Fitting a nanobody to a MIP18 family-like protein

The site on this MIP18 family-like domain-containing protein from Aerococcaceae poses a mixed chemical problem. An acidic side chain, Glu76, lies among prolines, leucines and aromatic rings, so a binder has to accommodate a charge while covering a largely greasy surface. All structures and outcomes here came from computational prediction, and none was measured at the bench.

Target sequence: MKGFKELKDADQGMHQSMQDRLNQQLAANQDQNEAYAAATHSPAFDQKEAFKPLQEVDPSLYEQVLAACQKVEDPELGLDLYNLGLIYDLLYDGRGNLWIKMTLTMPGCPLADVIFDDLSRAQKEIPAIKEVKIELVWSPAWHPERLSRYARMALGFM

Starting nanobody, numbered sequentially along the chain rather than by an antibody scheme: QVQLQESGGGLVQAGGSLRLSCAASGSISSRNSMTWYRQAPGKQREWVATMLNNGRPYYASSVEGRFTLSRDNAKNTVYLQMNSLKPEDTAVYYCNLRDLLLFYWGQGTQVTVSS

Predicted starting complex, target first:
Amino acid sequence: MKGFKELKDADQGMHQSMQDRLNQQLAANQDQNEAYAAATHSPAFDQKEAFKPLQEVDPSLYEQVLAACQKVEDPELGLDLYNLGLIYDLLYDGRGNLWIKMTLTMPGCPLADVIFDDLSRAQKEIPAIKEVKIELVWSPAWHPERLSRYARMALGFM
Amino acid sequence: QVQLQESGGGLVQAGGSLRLSCAASGSISSRNSMTWYRQAPGKQREWVATMLNNGRPYYASSVEGRFTLSRDNAKNTVYLQMNSLKPEDTAVYYCNLRDLLLFYWGQGTQVTVSS
């Protein structure tokens, strides 16, 4: 299991600063994500060509969808998906189908299904949203630079 | 520098029980979780259960009802009580601690369930 070995090797660098340790973990995640992306197929969505960037199609609905993302937290970090920078794309077909491309802060997040269920439920509270399809993407790999200023402060990241 | 030590693995008959421990040393923030994974030979790592610092547990469907997490915050230790063990539970069990954006792994402890 490549992820286990690389993470254990980083842990053996006990004399490195905490920032160096974080950088090593992010590099290992990047390699794992790239391997995953090369092997991973997109979920099958009927009529994918009908989907366009939501912000361009319906800016008012876009704001509602973003607000709904902010109602959903990563249960381990206690911060919402929008401030964590986990939402990569919001796509809409004009007929009530929302396609969310998102990522996680580490590969193999054990609570991913909890996050996905909460996110789908929050979006369906919006009358224009009938169905929600969530695609987990690994490229580009998530990086702390994607954190909002609020999330950086909450995580002690400065 | 956080370090994790798993213990409690061993050989047990089907239907039996084992209690795994994962003890964390070092300073840990209030935004953390401790997770058990397992890996059988030739198979991908499988999530088993997660304990949040506030005591809320989550379980994979394959173990729910048979496995129980508990946490001793004074000892920074999470326990996995495994009851009604089956041969398919045979694996190396790994503890993982996520503390903010950092995560740490233990060395693993072998669980073998004989029929």
């Amino acid at each position: 299991m490549k992820g286990f070995k690389e993470l254990k090797d980083a842990d053996q660098g006990m004399h490195q600063s905490m920032q160096d340790r974080l950088n090593q973990q992010l590099a290992a995640n990047q390699d794992q994500n790239e391997a995953y992306a090369a092997a991973t197929h997109s979920p099958a969505f009927d009529q994918k060509e009908a989907f366009k960037p939501l912000q361009e199609v319906d800016p008012s609905l876009y704001e509602q969808v973003l607000a709904a993302c902010q109602k959903v937290e990563d249960p381990e970090l206690g911060l919402d998906l929008y401030n964590l920078g986990l939402i990569y794309d919001l796509l809409y077909d004009g007929r009530g189908n929302l396609w969310i491309k998102m990522t996680l802060t580490m590969p193999g997040c054990p609570l991913a299904d909890v996050i996905f269920d909460d996110l789908s439920r929050a979006q369906k509270e919006i009358p224009a949203i009938k169905e929600v399809k969530i695609e987990l993407v690994w490229s580009p790999a998530w990086h702390p630079e994607r954190l909002s200023r609020y999330a950086r402060m909450a995580l002690g990241f400065m | 520098q956080v370090q994790l030590q798993e213990s409690g693995g061993g050989l047990v008959q089907a239907g039996g029980s084992l209690r795994l421990s994962c003890a964390a040393s070092g300073s840990i923030s209030s935004r953390n979780s401790m997770t058990w994974y397992r890996q059988a030979p030739g198979k991908q790592r499988e999530w088993v259960a997660t304990m949040l610092n506030n005591g809320r547990p989550y379980y994979a469907s394959s173990v729910e009802g048979r496995f129980t997490l508990s946490r001793d915050n004074a000892k920074n230790t999470v326990y996995l009580q495994m009851n009604s063990l089956k041969p398919e539970d045979t694996a190396v069990y790994y503890c993982n601690l996520r503390d903010l954006l950092l995560f740490y792994w233990g060395q693993g402890t072998q669980v073998t369930v004989s029929s």

In the starting model, the nanobody's CDR1 and CDR2 met the target loop around Glu76, while CDR3 reached from that loop to the helix bearing Arg21 and Gln25. Each step altered the running best, initially this design, and was compared with it.

The first step was L101K in CDR3. Leu101 had rested against the target's Trp142, Leu155 and Phe157, with its backbone hydrogen-bonded to Gln25. The change was predicted to destabilize the complex severely. No reliable binding arrangement emerged, probably because a charged amine is costly to bury among nonpolar side chains.

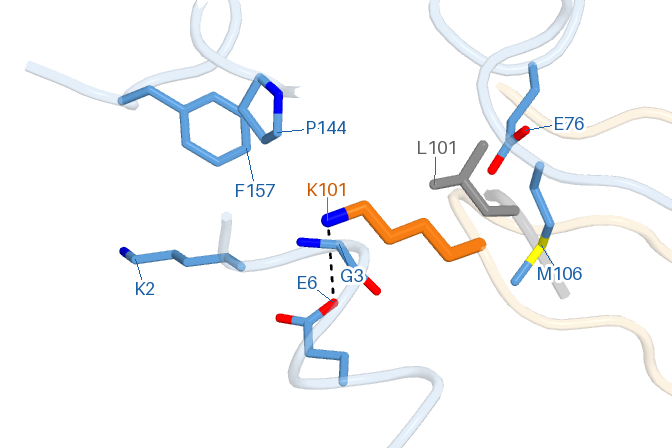
L101K, with the old side chain in gray, the new one in orange and target residues, including Glu76, Met106 and Phe157, in blue. The close-ups each come from a single predicted structure, whose polar contacts are dashed; the text counts only contacts that most of the models share.

Next came R98P with F103R, both in CDR3. Arg98 had formed a salt bridge to the target's Glu76, hydrogen-bonded to Thr105 and touched Leu77. Phe103 had lain against the target's Gln25 and Met106, with backbone hydrogen bonds to Arg21 and Gln25. Together the changes were predicted to destabilize the complex. The binder shifted, Pro98 merely touched Glu76, and Arg103 took over the salt bridge, while the binder's Arg31 and Ser33 lost their original hydrogen bonds. Supplying the charge from another position apparently did not make up for the losses.

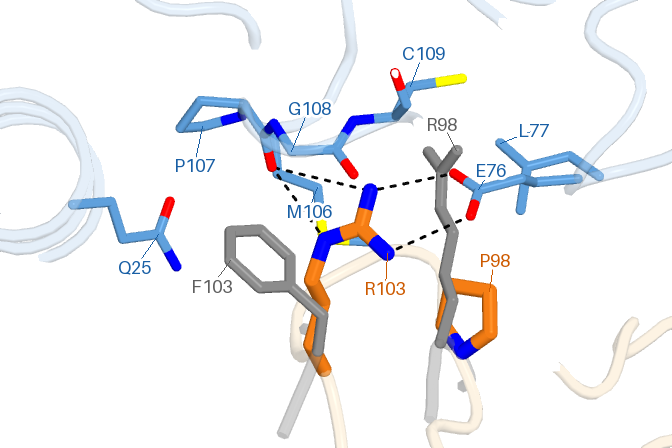
R98P and F103R near the target's Gln25, Glu76, Leu77 and Met106.

The third step combined N32K in CDR1 with L101Y. Asn32 had no steady contact, whereas Leu101 occupied the target's Trp142 patch. The prediction was a large destabilization, and the model could not place the binder with confidence. A tyrosine hydroxyl may be unwelcome in that patch, but the new lysine could also have been responsible.

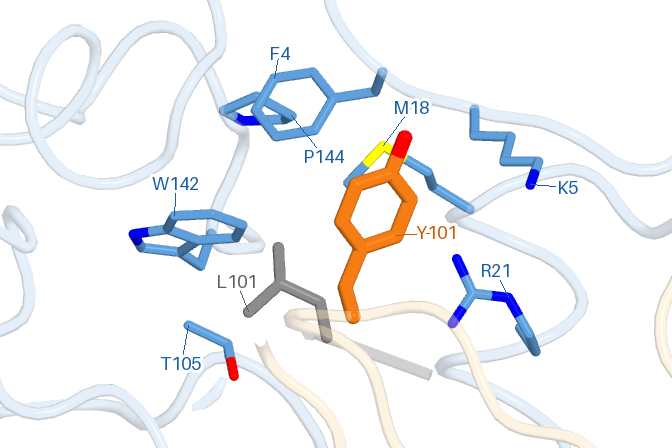
L101Y, with the target's Thr105, Trp142 and Pro144 among the residues drawn.

Y58M replaced a CDR2 ring that had covered the target's Leu111 and Val114. This was predicted to destabilize the complex. Met58 reached only Leu111, and the binder's Leu101 lost touch with Trp142. A flexible chain probably covered these aliphatic residues less well than a broad ring.

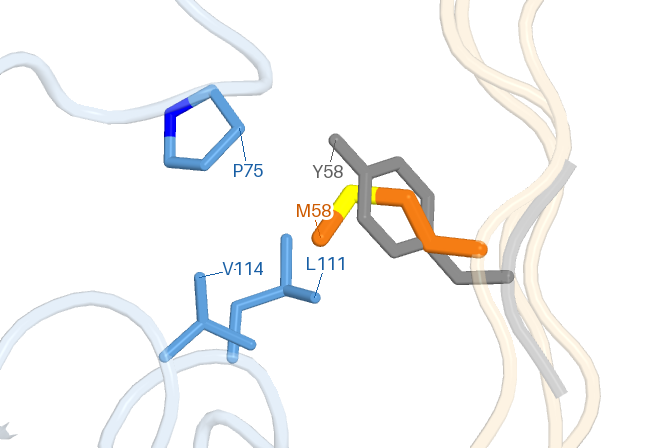
Y58M beside the target's Pro75, Leu111 and Val114.

R98F, made alone, replaced the arginine that linked the target's Glu76, Leu77 and Thr105. The complex was predicted to be strongly destabilized. Phe98 still touched Glu76 and Leu77 but offered neither salt bridge nor hydrogen bond, which suggests that arginine's polar end mattered more than its bulk.

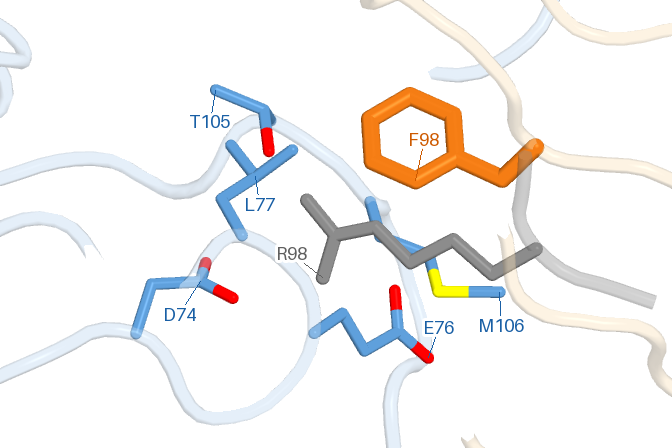
R98F among the target's Asp74, Glu76, Leu77 and Thr105.

The sixth step paired L101H with Y104V in CDR3, replacing the leucine on the target's Trp142 patch and a tyrosine that leaned on its Arg21. A large destabilization was predicted, with no trustworthy arrangement of the partners. A polar imidazole may suit the patch poorly, although its effect could not be separated from losing Tyr104.

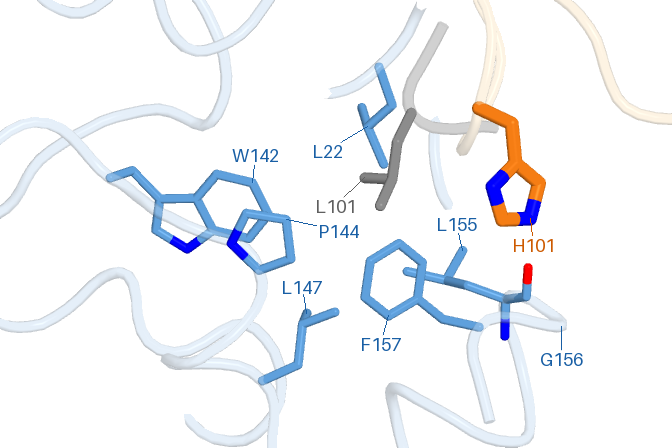
L101H, with the variant laid onto the earlier design's pose, near the target's Trp142, Leu155 and Phe157.

L102I altered a CDR3 leucine lying against the target's Arg21 and Leu22. Predicted stability was essentially unchanged. Ile102 kept both neighbors and also reached Met18, but the extra contact brought no evident benefit, and the starting design remained the running best.

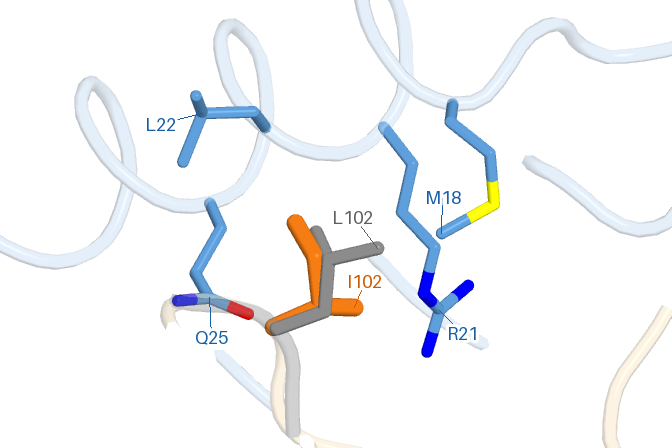
L102I beside the target's Met18, Arg21, Leu22 and Gln25.

Then L52I in CDR2 was combined with L102K. Leu52 had touched the target's Pro75 and Glu76, and Leu102 its Arg21 and Leu22. The pair was predicted to stabilize the complex and became the running best. Ile52 kept the same partners, while Lys102 made no steady contact. The binder shifted, with Leu101 leaving the target's Leu155 and Phe103 leaving Gln25. These losses do not explain the gain, though lysine may have favored a different seating by preferring solvent.

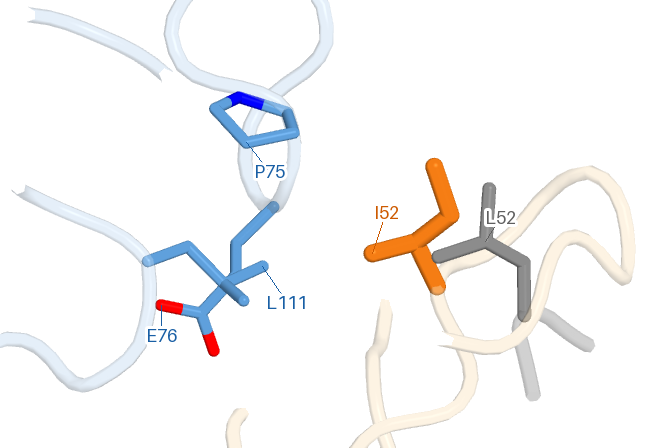
L52I next to the target's Pro75, Glu76 and Leu111.

On that new background, L101I changed a leucine now touching the target's Trp142 and Phe157. The model predicted that this would destabilize the complex. Ile101 retained both contacts, but the binder moved, bringing its framework Arg45 close to the target's Arg21. Repulsion between those charges, or the different shape of a beta-branched side chain, may account for the result.

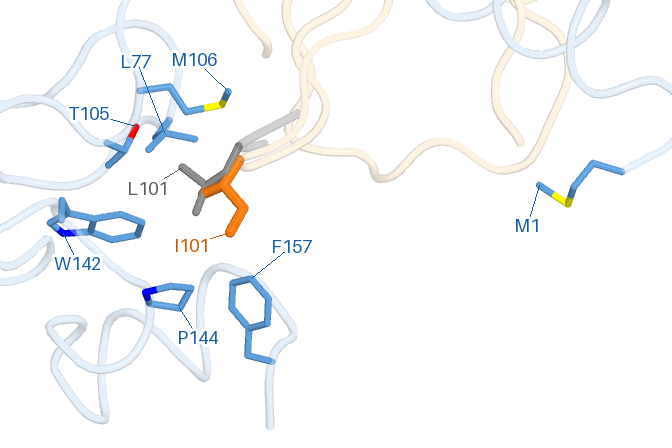
L101I among the target's Leu77, Met106, Trp142 and Phe157.

The tenth step joined I52L to F103G. Ile52 had sat on the target's Pro75 and Glu76, and Phe103 on its Met106. Predicted stability fell sharply. Leu52 kept its contacts and added Leu111, but Gly103 only grazed Met106, and in the shifted complex the binder's Arg98 lost Leu77. Removing the ring seems the likelier cause, since glycine would leave a gap and loosen CDR3.

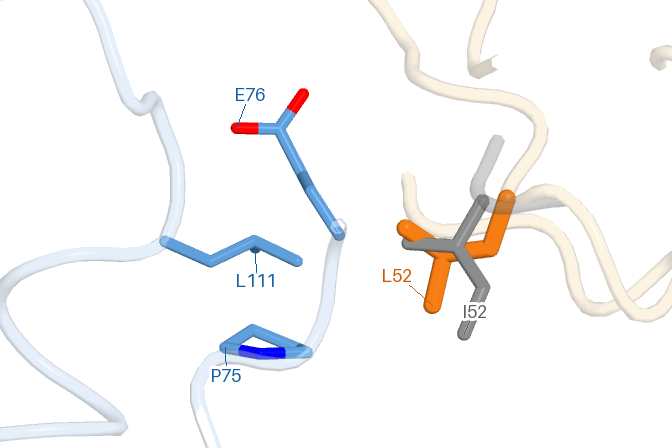
I52L with the target's Pro75, Glu76 and Leu111.

L101F and F103Y came next, at the positions touching the target's Trp142 and Phe157 and its Met106, respectively. They were predicted to stabilize the complex, and both were carried forward. Phe101 kept the leucine's partners and added Leu77, Thr105 and Leu155, while Tyr103 held Met106 and reached Leu26. The binder's Arg31 also gained contact with Leu155. A larger, wholly nonpolar ring plausibly filled the patch better, but neither change was tested alone.

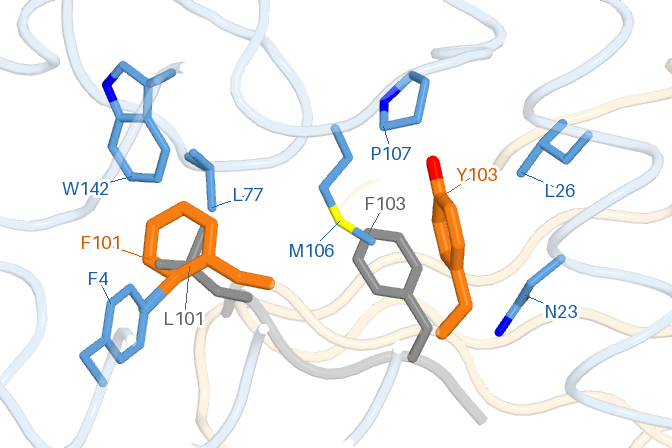
L101F and F103Y amid the target's Leu26, Leu77, Met106 and Trp142.

The twelfth step combined S33L in CDR1 with Y104D. Ser33 had hydrogen-bonded to the target's Glu76, while Tyr104 by now only brushed Gln19. The pair was predicted to destabilize the complex greatly, and no dependable binding mode was found. Leucine would remove a hydrogen bond and might crowd the carboxylate, though the aspartate could have contributed by disturbing CDR3.

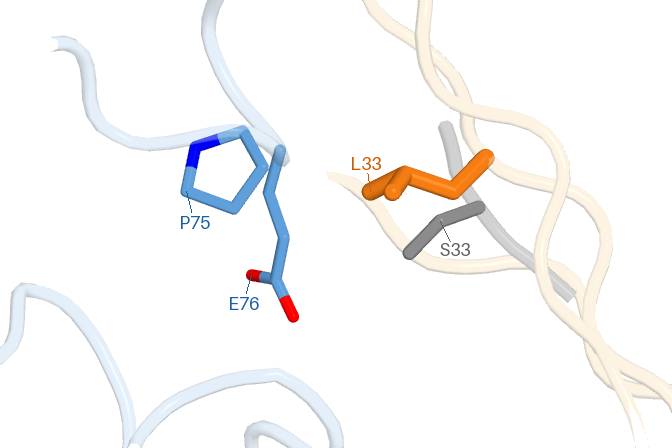
S33L close to the target's Pro75 and Glu76.

R31S and R98L then replaced a pair of arginines. Arg31, in CDR1, had hydrogen-bonded to the target's backbone at Leu77 and Ala154 and touched Leu155. Arg98 had held Glu76 and Thr105 while lying against Leu77 and Met106. A large destabilization was predicted. Ser31 made only glancing contacts and Leu98 simply touched Glu76. As the binder shifted, its Arg45 and Tyr103 lost the target's Gln25 and Leu26, respectively. As with R98F, the missing salt bridge was a likely cause.

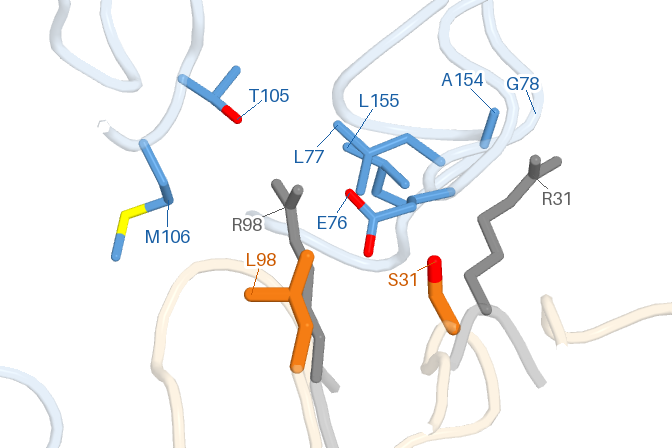
R31S and R98L near the target's Glu76, Leu77, Thr105 and Leu155.

I52L was then made by itself, at the position resting on the target's Pro75 and Glu76. It left predicted stability about the same, and Ile52 stayed. Leucine made the same contacts, so the isomers appeared interchangeable. Although the background differed, this points to F103G for the loss in the tenth step and to L102K for the gain in the eighth.

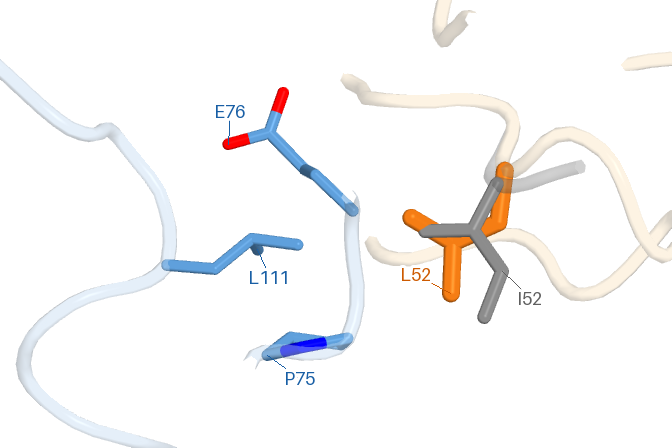
I52L alone, beside the target's Pro75, Glu76 and Leu111.

R31K with R98H again replaced the arginines that bonded to the target's backbone and to its Glu76 and Thr105. The complex was predicted to be much less stable. Lys31 kept only the Leu155 contact, and His98 hydrogen-bonded to Glu76 without forming a salt bridge or reaching Thr105. The binder's Arg45 and Tyr103 again lost Gln25 and Leu26. Histidine, shorter and mostly neutral, was probably an inadequate substitute.

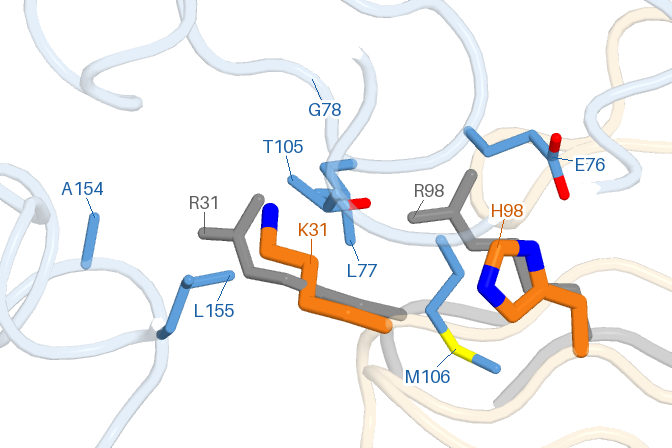
R31K and R98H around the target's Glu76, Leu77, Thr105 and Ala154.

I52F put a ring where isoleucine met the target's Pro75 and Glu76. This was predicted to destabilize the complex drastically, leaving the binder's placement uncertain. Since both leucine and isoleucine fitted, the space was probably too tight for phenylalanine.

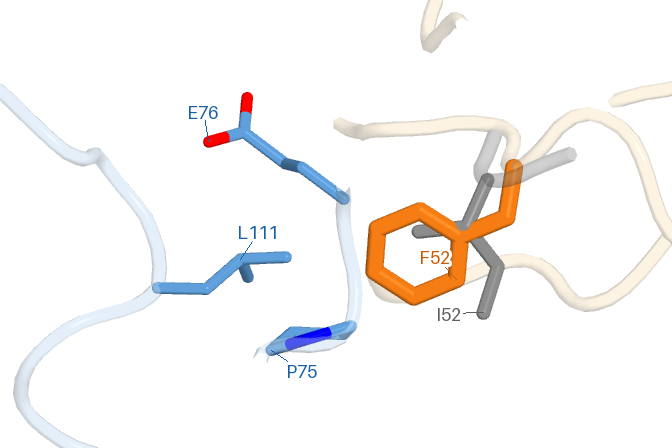
I52F by the target's Pro75, Glu76 and Leu111.

R31I, made alone, removed the arginine that touched the target's Leu155 and bonded to its backbone at Leu77 and Ala154. The change was predicted to stabilize the complex and was kept. Ile31 made no steady contact, but its neighbor Asn32 gained a hydrogen bond to the backbone of the target's Glu76, perhaps because CDR1 could settle differently. Arg31 thus appeared dispensable, which further implicates position 98 in the steps that replaced both arginines.

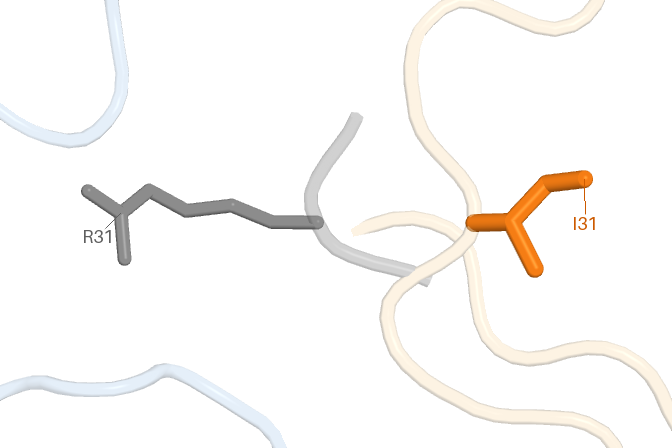
R31I, with the old binder laid onto the new pose and no target residue close enough to be drawn.

The best design overall carried R31I, L52I, L101F, L102K and F103Y. It had a confidently modelled interface and was predicted to form a far more stable complex than the start.

Final sequence: QVQLQESGGGLVQAGGSLRLSCAASGSISSINSMTWYRQAPGKQREWVATMINNGRPYYASSVEGRFTLSRDNAKNTVYLQMNSLKPEDTAVYYCNLRDLFKYYWGQGTQVTVSS

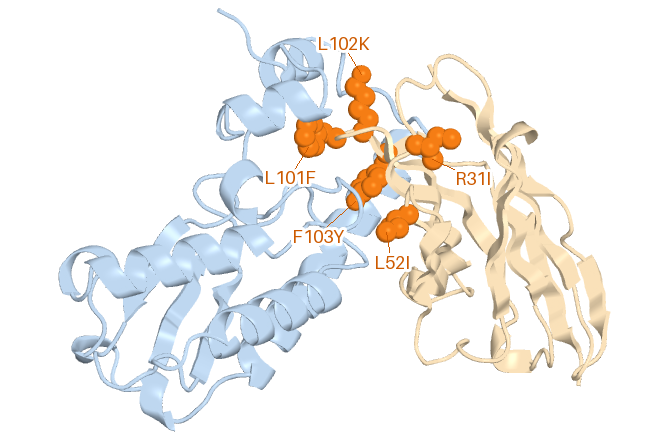
The whole final complex, with the target in pale blue, the binder in pale orange and side chains that differ from the start as orange spheres.

For this target, the predictions favor polar partners for Glu76 with hydrophobic cover around them. The binder's Arg98 supplied the salt bridge and a hydrogen bond to the target's Thr105, and every variant replacing it fared worse. Ser33 and Asn32 added hydrogen bonds to the Glu76 side chain and backbone. Nearby, the predictions favor leucine or isoleucine at binder position 52 against the target's Pro75, and tyrosine over methionine at 58 against Leu111 and Val114. They also favor the pairing of Phe101 on the target's Trp142, Leu155 and Phe157 with Tyr103 on its Leu26 and Met106. The nanobody's framework Tyr37, Arg45, Tyr94 and Trp105 lay along the target helix around Leu22 and Leu26, and Trp47 covered Pro110, but these were never varied.

The predictions argue against losing the binder's Arg98, placing a charge or beta branch at 101, or enlarging 52 to a ring. Less firmly, because the changes came in pairs, they disfavor polar rings at 101, glycine at 103 and bulk at 33. Positions 31 and 102 needed no steady contact, and the best design had isoleucine and lysine there.